# A minibinder against a Maritimibacter transferrin-binding protein B barrel domain

A protein surface that mixes aromatic rings with amides and charged groups poses a double problem: a binder must cover the nonpolar patches while replacing the water it strips from their polar neighbors. The target here, a transferrin-binding protein B C-lobe/N-lobe beta barrel domain-containing protein from Maritimibacter, presents such a surface on strands bordered by helices and loops.

Target sequence: MNTKPMLRAGLTLCAAFVLSGCLKGTGLQGSLAEVVYDSITEVGEFENETTTMPTSGTASYTGSALIQMADSATDANQRVMAGEATLDARFSAAGGAVSGSLQNFVGAKDVDMQAFNAAIYTGTVADIETQLADFSPVDGTIDVTADTSTGERFTVGFSGTLTQDGDTIEVGGTGAGQFVGADADGVKVYGGTTLNGFGTQSTLSENGSAQEGQIYINATK

Starting minibinder, 66 residues: MSKVKSTKIVTIKVRGKDVPVKLELSEDGLILTITIVDKGASMAIPPVFANPQVIKFILDQMLDMV

Computed backbone of the complex, before any changes:
Amino acid sequence: MNTKPMLRAGLTLCAAFVLSGCLKGTGLQGSLAEVVYDSITEVGEFENETTTMPTSGTASYTGSALIQMADSATDANQRVMAGEATLDARFSAAGGAVSGSLQNFVGAKDVDMQAFNAAIYTGTVADIETQLADFSPVDGTIDVTADTSTGERFTVGFSGTLTQDGDTIEVGGTGAGQFVGADADGVKVYGGTTLNGFGTQSTLSENGSAQEGQIYINATK
Amino acid sequence: MSKVKSTKIVTIKVRGKDVPVKLELSEDGLILTITIVDKGASMAIPPVFANPQVIKFILDQMLDMV
């Protein structure tokens, strides 16, 4: 009698612990939500300042990466992948040479983009945590490389393969990068498959089929 | 853009300077036109791309061209 209720309670606690271990990504996604919030907010603040560039030395930048994609760029529901960005810059009188990677992605299909974008751009950390709550781990990394910038601007190359639940996502093509703020305190990158007139030509595919979407990186030193 | 459903003028800070921006949504809701008011430079995008990061990125590039 008591052993059955306690066994169920114990199994429930063990399942909750295992799910909390599996949802550790959700707790880490809560930490990821804080990284997304902070990186976008801080880069946004640096964008409001005059940018100045170091002429020597190096810097390391950490922040977030967001990828969204669907059969059509205007689909109300898209695949979203959120992860971490690690970029390194080497500065010279000519500008900054950037390289790094995007990693530790979590993702979901059929994400409501209106709600997701509202959380990202007008919400709190808790709103972002809610959006990421059902995201699952994505395997793989994306390499980011760039030529030495001209002033604060540079062209970025993407290259990598991500996998999730038997889906293969290839990421490639180009994006536009920019140092922001005093002493290049931040960096932002965007790439789009459909952004008209912006010079980016990112490529996204799902299981060999071309997708439309965007890549966002926000990082600070 | 011959038919406009709505128009809004906002001020957006770019490179530490206030930039007056006109946002025009087409009647069918499929095109958002972004214009730097005092420069006349403009760009048209689908509204789903009109988040703050994209708009600031676009404005920054447009200011370099004028």

All structures and binding effects described here come from computation, not experiment.

At the start, binder Phe49 lies against target Ala73, Thr194 and Gln214. The binder helix that follows runs from target Tyr121 past Tyr216, Tyr190 and Phe198 to Arg153. Every mutation is in the binder, and each mutant is built from and compared with the incumbent, the best design so far.

## The loop before the helix and its flanks

Relative to the starting design, Met43→Gln + Val48→Pro is predicted to favor complex formation. Gln43 rests on target Phe198, as methionine does. Where valine only grazes target Ala73 and Asn117, Pro48 sits against target Thr74 and Met113, and its backbone hydrogen-bonds to target Gln68 and Asn117. The binder shifts, and its Gln61 gains a hydrogen bond to the target Phe198 backbone. Proline may stiffen the loop in a useful shape, although neither mutation is tested alone. Both are carried forward.

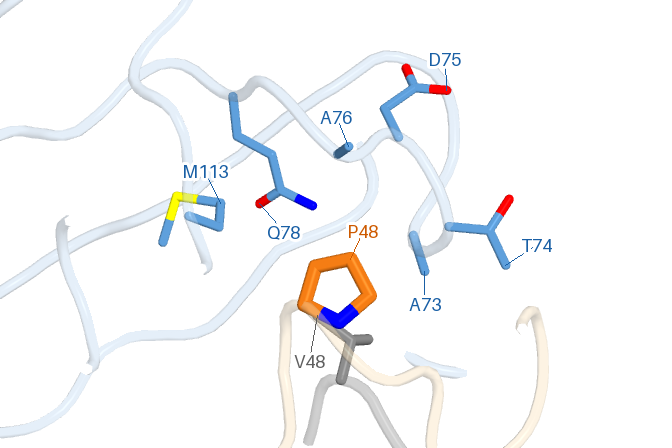
Val48→Pro near target Thr74 and Met113, with the old side chain in gray, the new one in orange and target residues in blue. Throughout, dashed lines are the polar contacts of just the one model drawn; the text follows the consensus of the predictions, so the two can differ.

When Arg15→Asn + Pro48→Val is modeled, the complex is essentially unaffected. Asn15 removes a positive charge near target Arg153 and forms a backbone hydrogen bond with target Glu47. Val48 keeps the contacts with target Gln68 and Met113 but loses those with Thr74 and Asn117. A gain at one site may offset a loss at the other. The incumbent stays.

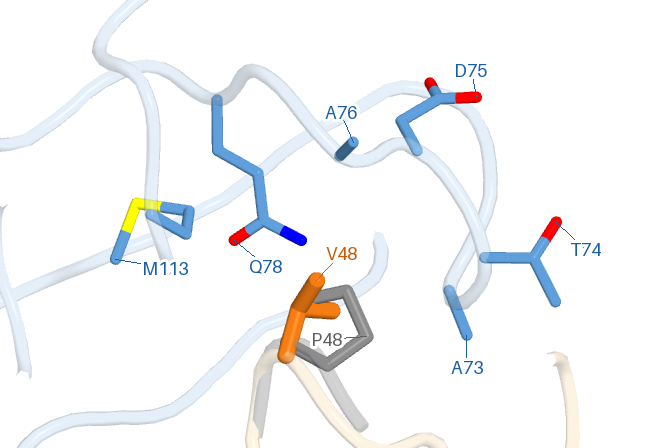
Pro48→Val beside target Ala73, Thr74 and Met113.

Phe49→Met + Pro52→Tyr, compared with the incumbent, is predicted to reduce affinity greatly. In the incumbent, Phe49 nestles among target Ala73, Thr194 and Glu212 to Gln214, while Pro52 meets target Tyr121. The mutant cannot be placed reliably, so its contacts are unknown. Loss of the ring at 49 or added bulk at the start of the helix could be responsible, and neither mutation is kept.

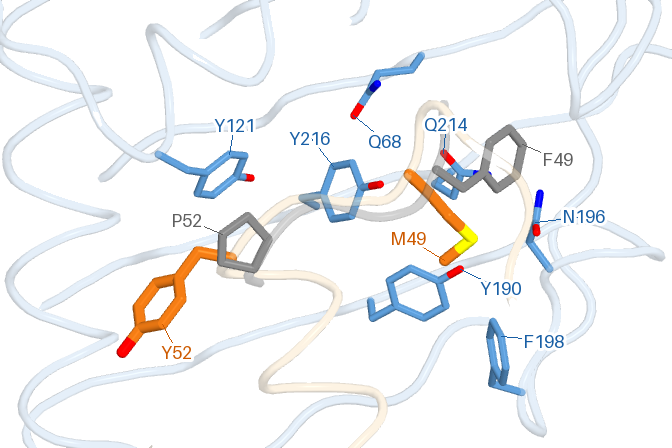
Phe49→Met + Pro52→Tyr with target Tyr121, Gln214 and Tyr216.

The model says Ala44→Thr + Phe49→Glu + Gln53→Glu + Gln61→Phe severely weakens the interface. No trustworthy arrangement emerges, and the set is dropped. It removes the Phe49 ring, the Gln53 amide that hydrogen-bonds to target Tyr121 and Asn218, and the Gln61 amide that bonds to the target Phe198 backbone. Burying two new carboxylates is plausibly costly, but the four effects cannot be separated.

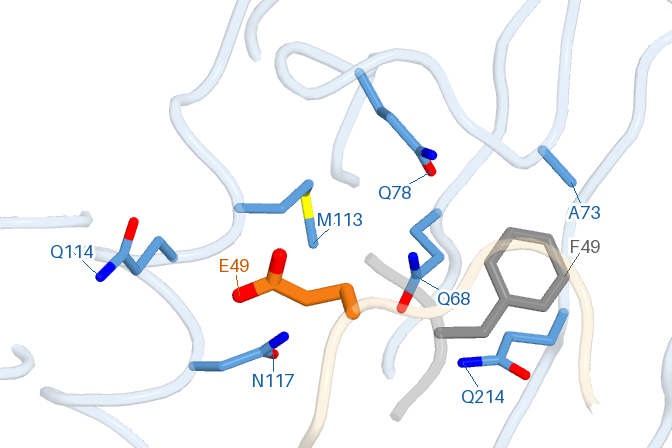
Phe49→Glu laid onto the incumbent's pose, near target Gln68, Ala73 and Gln214.

In this binder, Pro47→Tyr is expected to boost binding. Proline has no lasting target contact here, whereas tyrosine just reaches target Gln114. As the pose adjusts, binder Ile58 meets target Leu195 and binder Gln61 loses its hydrogen bond. So light a contact hardly explains the gain, which may instead reflect a freer backbone. This mutant becomes the incumbent.

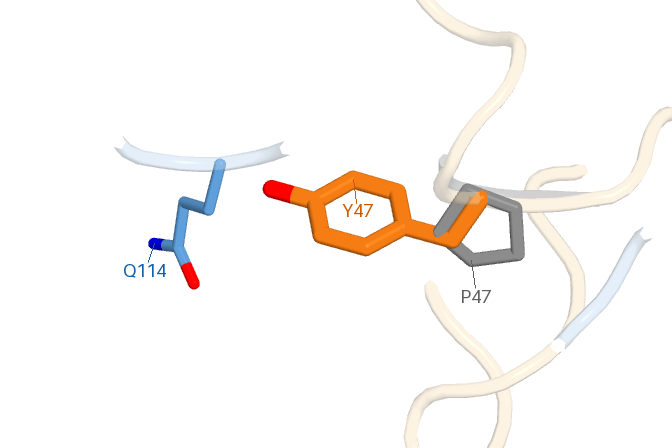
Pro47→Tyr beside target Gln114.

Relative to the incumbent, Ile45→Met + Ala50→Glu is predicted to disfavor complex formation strongly. Residue 45 trades target Leu195 for Phi-ring contact with target Phe198, while Glu50, like alanine, only brushes target Asn117 and now also Tyr121. Nearby, binder Pro48 loses target Gln68 and Met113, and binder Phe49 leaves target Ala73. Displacement of the loop is a likely cause, and the pair is discarded.

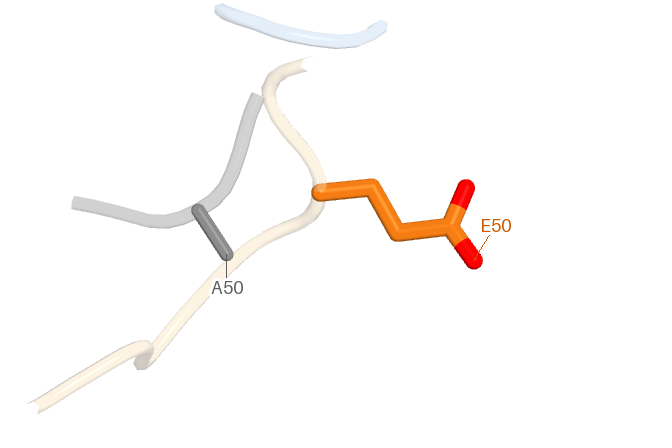
Ala50→Glu, with no target residue close enough to be drawn.

## The loop and helix across the barrel strands

When Ala50→Leu + Phe57→Trp is modeled, the complex is greatly destabilized. Leu50 remains at the fringe of target Asn117. Trp57 keeps phenylalanine's contacts with target Ala176 and Tyr190 but exchanges target Phe198 for Lys188. Binder Phe49 loses its backbone hydrogen bond to target Gln214, and binder Val54 loses target Tyr190. The larger ring may lever the binder out of position, though Leu50 could contribute. The incumbent stands.

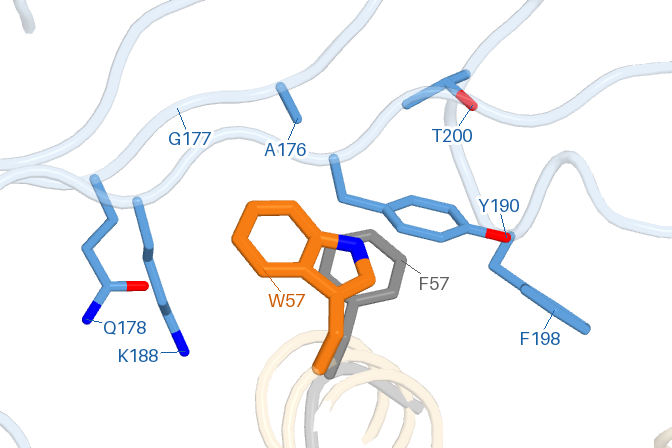
Phe57→Trp among target Ala176, Lys188, Tyr190 and Phe198.

Lys39→Glu + Phe49→Ala is predicted to reduce affinity. Residue 39 has no persistent target contact in either form. Ala49 touches only target Gln214, giving up the backbone hydrogen bond and the ring's contacts with target Ala73, Thr194 and Gly213. The truncation is thus the likelier cause, and neither mutation is retained.

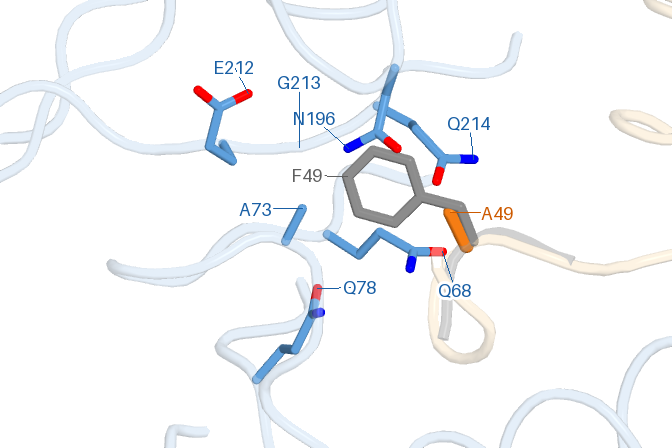
Phe49→Ala near target Ala73, Gly213 and Gln214.

The model says Leu30→Asp + Ile45→Met + Pro48→Gly + Ile58→Leu weakens the interface. Residues 30 and 58 keep their partners, but Met45 only skims target Leu195. Gly48 hydrogen-bonds to target Gln78 in place of Gln68 and no longer covers target Thr74 and Met113. A more flexible loop with less nonpolar surface would be consistent with the result. The set is not adopted.

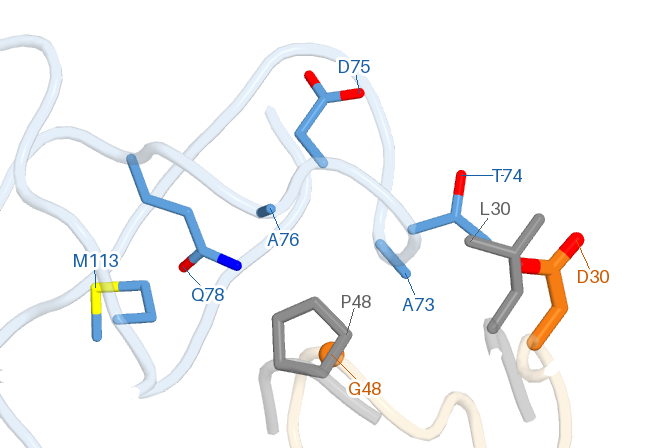
Pro48→Gly + Leu30→Asp around target Thr74, Gln78 and Met113.

In this binder, Lys13→Pro + Phe49→Gln + Pro52→Val + Gln61→Thr reduces predicted binding. Val52 and Thr61 still meet target Tyr121 and Phe198, respectively, while Pro13 draws back from target Asn48. Gln49 keeps target Ala73 and Gln214 and adds a hydrogen bond to target Thr194. That bond may not repay the loss of a ring, or proline may distort the binder's first strand. The incumbent is unchanged.

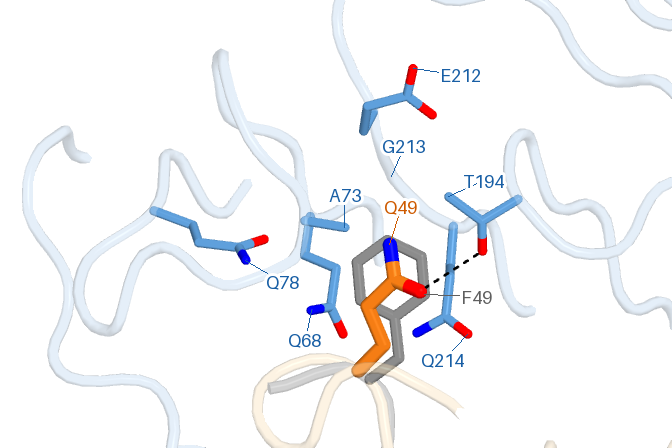
Phe49→Gln with target Ala73, Thr194 and Gln214.

Relative to the incumbent, Lys8→Thr + Gly29→Asp + Phe49→Trp + Phe57→Tyr seems in the model to favor complex formation. Residues 8 and 29 make no steady contact before or after. Trp49 gives up target Thr194 but spans target Ala73 and Glu212 to Gln214, preserving its backbone hydrogen bond. Tyr57 retains target Ala176, Tyr190 and Phe198 and adds a hydrogen bond to the Phe198 backbone. Binder Tyr47 also settles onto target Gln114, and the binder Ala50 backbone bonds to target Asn117. The broader ring and the new hydroxyl are plausible contributors, though neither is isolated. All four mutations enter the incumbent.

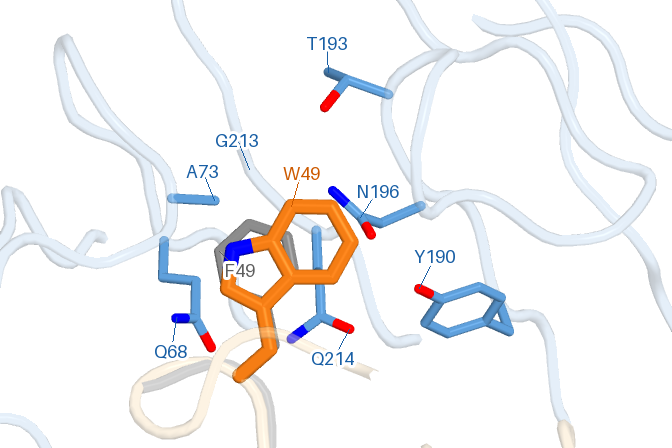
Phe49→Trp near target Gln68, Ala73, Gly213 and Gln214.

## The helix and the surface around target Phe198

When Gln61→Tyr is modeled, the stability of the complex is about the same. Glutamine lightly touches target Arg153 and Phe198, whereas tyrosine lies against target Phe198 and Gly199. The accompanying shift breaks a salt bridge between binder Lys56 and target Glu47. The added packing brings no net benefit, and Gln61 stays.

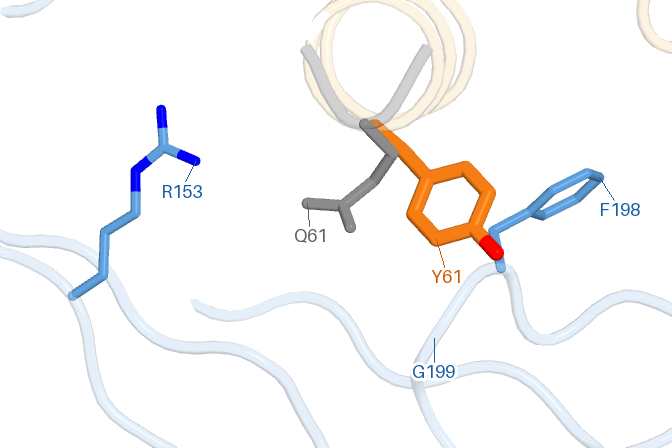
Gln61→Tyr beside target Arg153, Phe198 and Gly199.

Leu30→Phe + Ala44→Asp + Tyr57→Leu + Asp64→Thr, compared with the incumbent, is predicted to lower affinity. Residue 30 still meets target Thr74, and residue 44 remains unengaged. Leu57 holds only target Tyr190, losing Ala176 and both the packing and the hydrogen bond at Phe198. Thr64 forfeits the salt bridge to target Arg153. Either loss could matter, and the mutant is set aside.

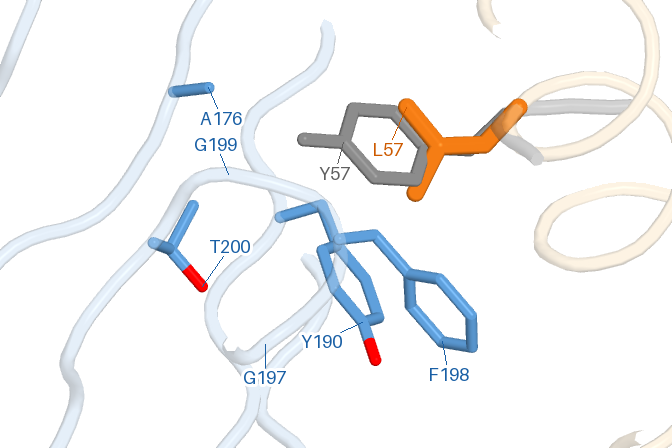
Tyr57→Leu among target Ala176, Tyr190 and Phe198.

The model says Gln43→Asn + Pro48→Leu + Val54→Ile + Ile55→Thr weakens the interface drastically. No dependable pose is found, leaving only the incumbent's contacts as a guide. There, Gln43 meets target Phe198, Pro48 fits against target Thr74, Asp75 and Met113, and Val54 lies on target Tyr190 and Tyr216. Larger side chains at 48 and 54 may crowd these sites, while Ile55, which has no steady target contact, may support the binder's own fold. None of the four is kept.

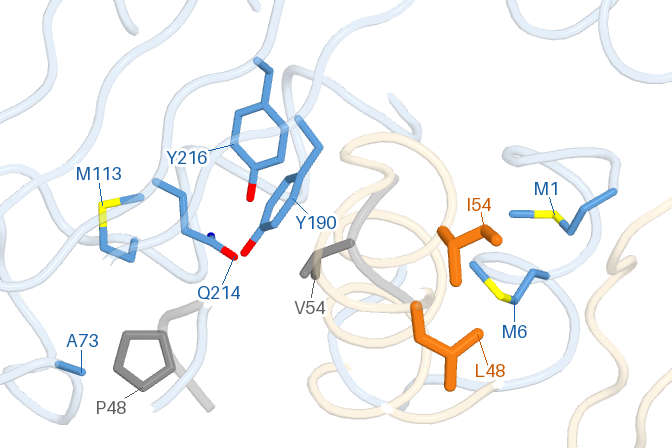
Pro48→Leu + Val54→Ile laid onto the incumbent's pose, with target Met113, Tyr190 and Tyr216.

In this binder, Gln61→Trp does not appreciably alter predicted binding. Like tyrosine, tryptophan turns a glancing contact into packing against target Phe198 and Gly199. Two single mutants now suggest that extra aromatic surface at this edge adds little, and the incumbent remains.

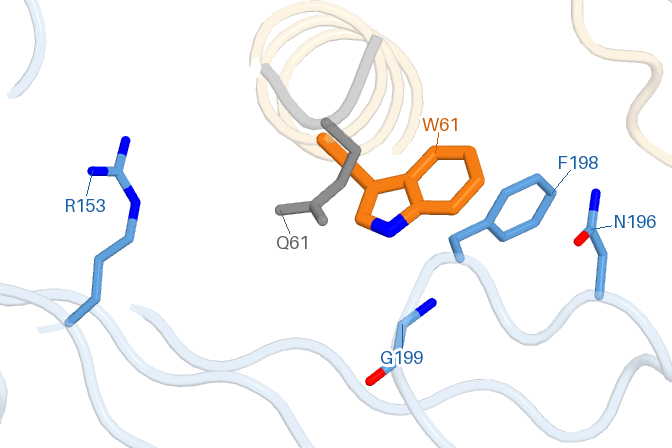
Gln61→Trp beside target Arg153, Phe198 and Gly199.

Relative to the incumbent, Met65→Trp is predicted to leave complex formation largely unaffected. Neither side chain engages the target consistently, which probably explains the indifference. The pose shifts and adds contacts elsewhere, including binder Trp49 with target Phe198, without a net gain. Met65 is retained.

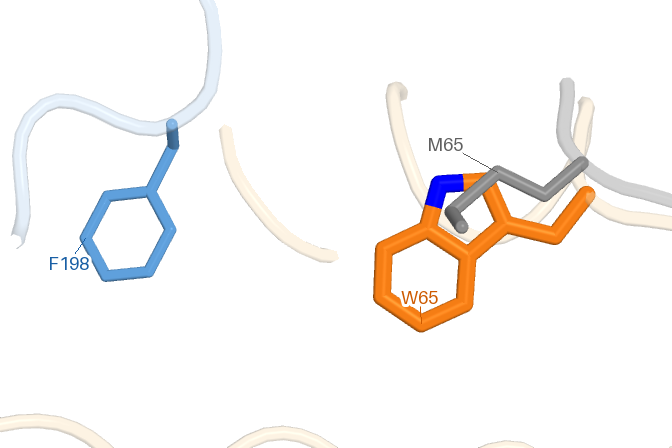
Met65→Trp with target Phe198.

When Tyr57→Lys is modeled, the complex is sharply destabilized. Lysine still touches target Tyr190 but loses target Ala176 and Phe198, including the backbone hydrogen bond, and brings a positive charge near target Arg153. Binder Gln43 also loses target Phe198. This single mutation ties the effect to position 57, probably through both lost ring packing and charge repulsion. Tyr57 stays.

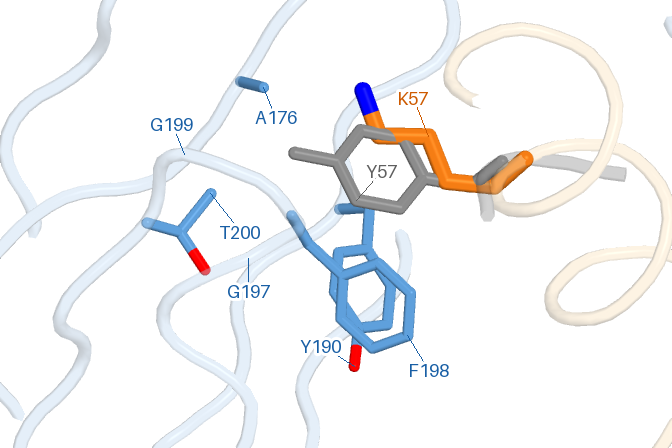
Tyr57→Lys among target Ala176, Tyr190 and Phe198.

## The interface as a whole

The best design carries Lys8→Thr + Gly29→Asp + Met43→Gln + Pro47→Tyr + Val48→Pro + Phe49→Trp + Phe57→Tyr. It is predicted to bind far better than the starting design, and its interface is modeled with confidence.

Final sequence: MSKVKSTTIVTIKVRGKDVPVKLELSEDDLILTITIVDKGASQAIPYPWANPQVIKYILDQMLDMV

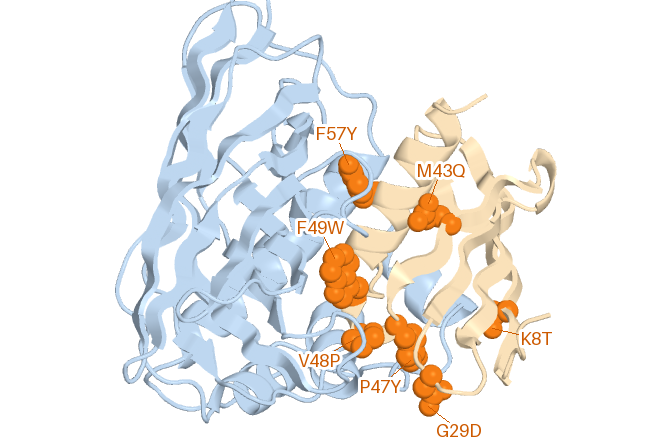
The final complex, with the target in pale blue, the binder in pale orange and side chains that differ from the start as orange spheres.

The predictions favor two aromatic anchors on the binder. Position 49 suits tryptophan or phenylalanine, set between target Ala73 and Gln214. Every mutant lacking a ring there fares worse, although each also carries other mutations. Position 57 suits a single six-membered ring on target Ala176, Tyr190 and Phe198, preferably tyrosine, which can also hydrogen-bond to the target backbone.

Around these anchors, the favored binder has tyrosine at 47, a gain demonstrated on its own in the model, and compact residues at 48 and 50: proline or perhaps valine at the first, alanine at the second. Its helix keeps Pro52 and the Gln53 amide at target Tyr121, Val54 on target Tyr190 and Tyr216, and Asp60 and Asp64 paired with target Arg153, although none of these is tested alone.

The predictions argue most directly against lysine at binder position 57. With less certainty, they also disfavor leucine or tryptophan at 57, glycine or leucine at 48, and larger residues at 50. Aromatic rings at 61 or 65 can be tolerated but bring no predicted advantage.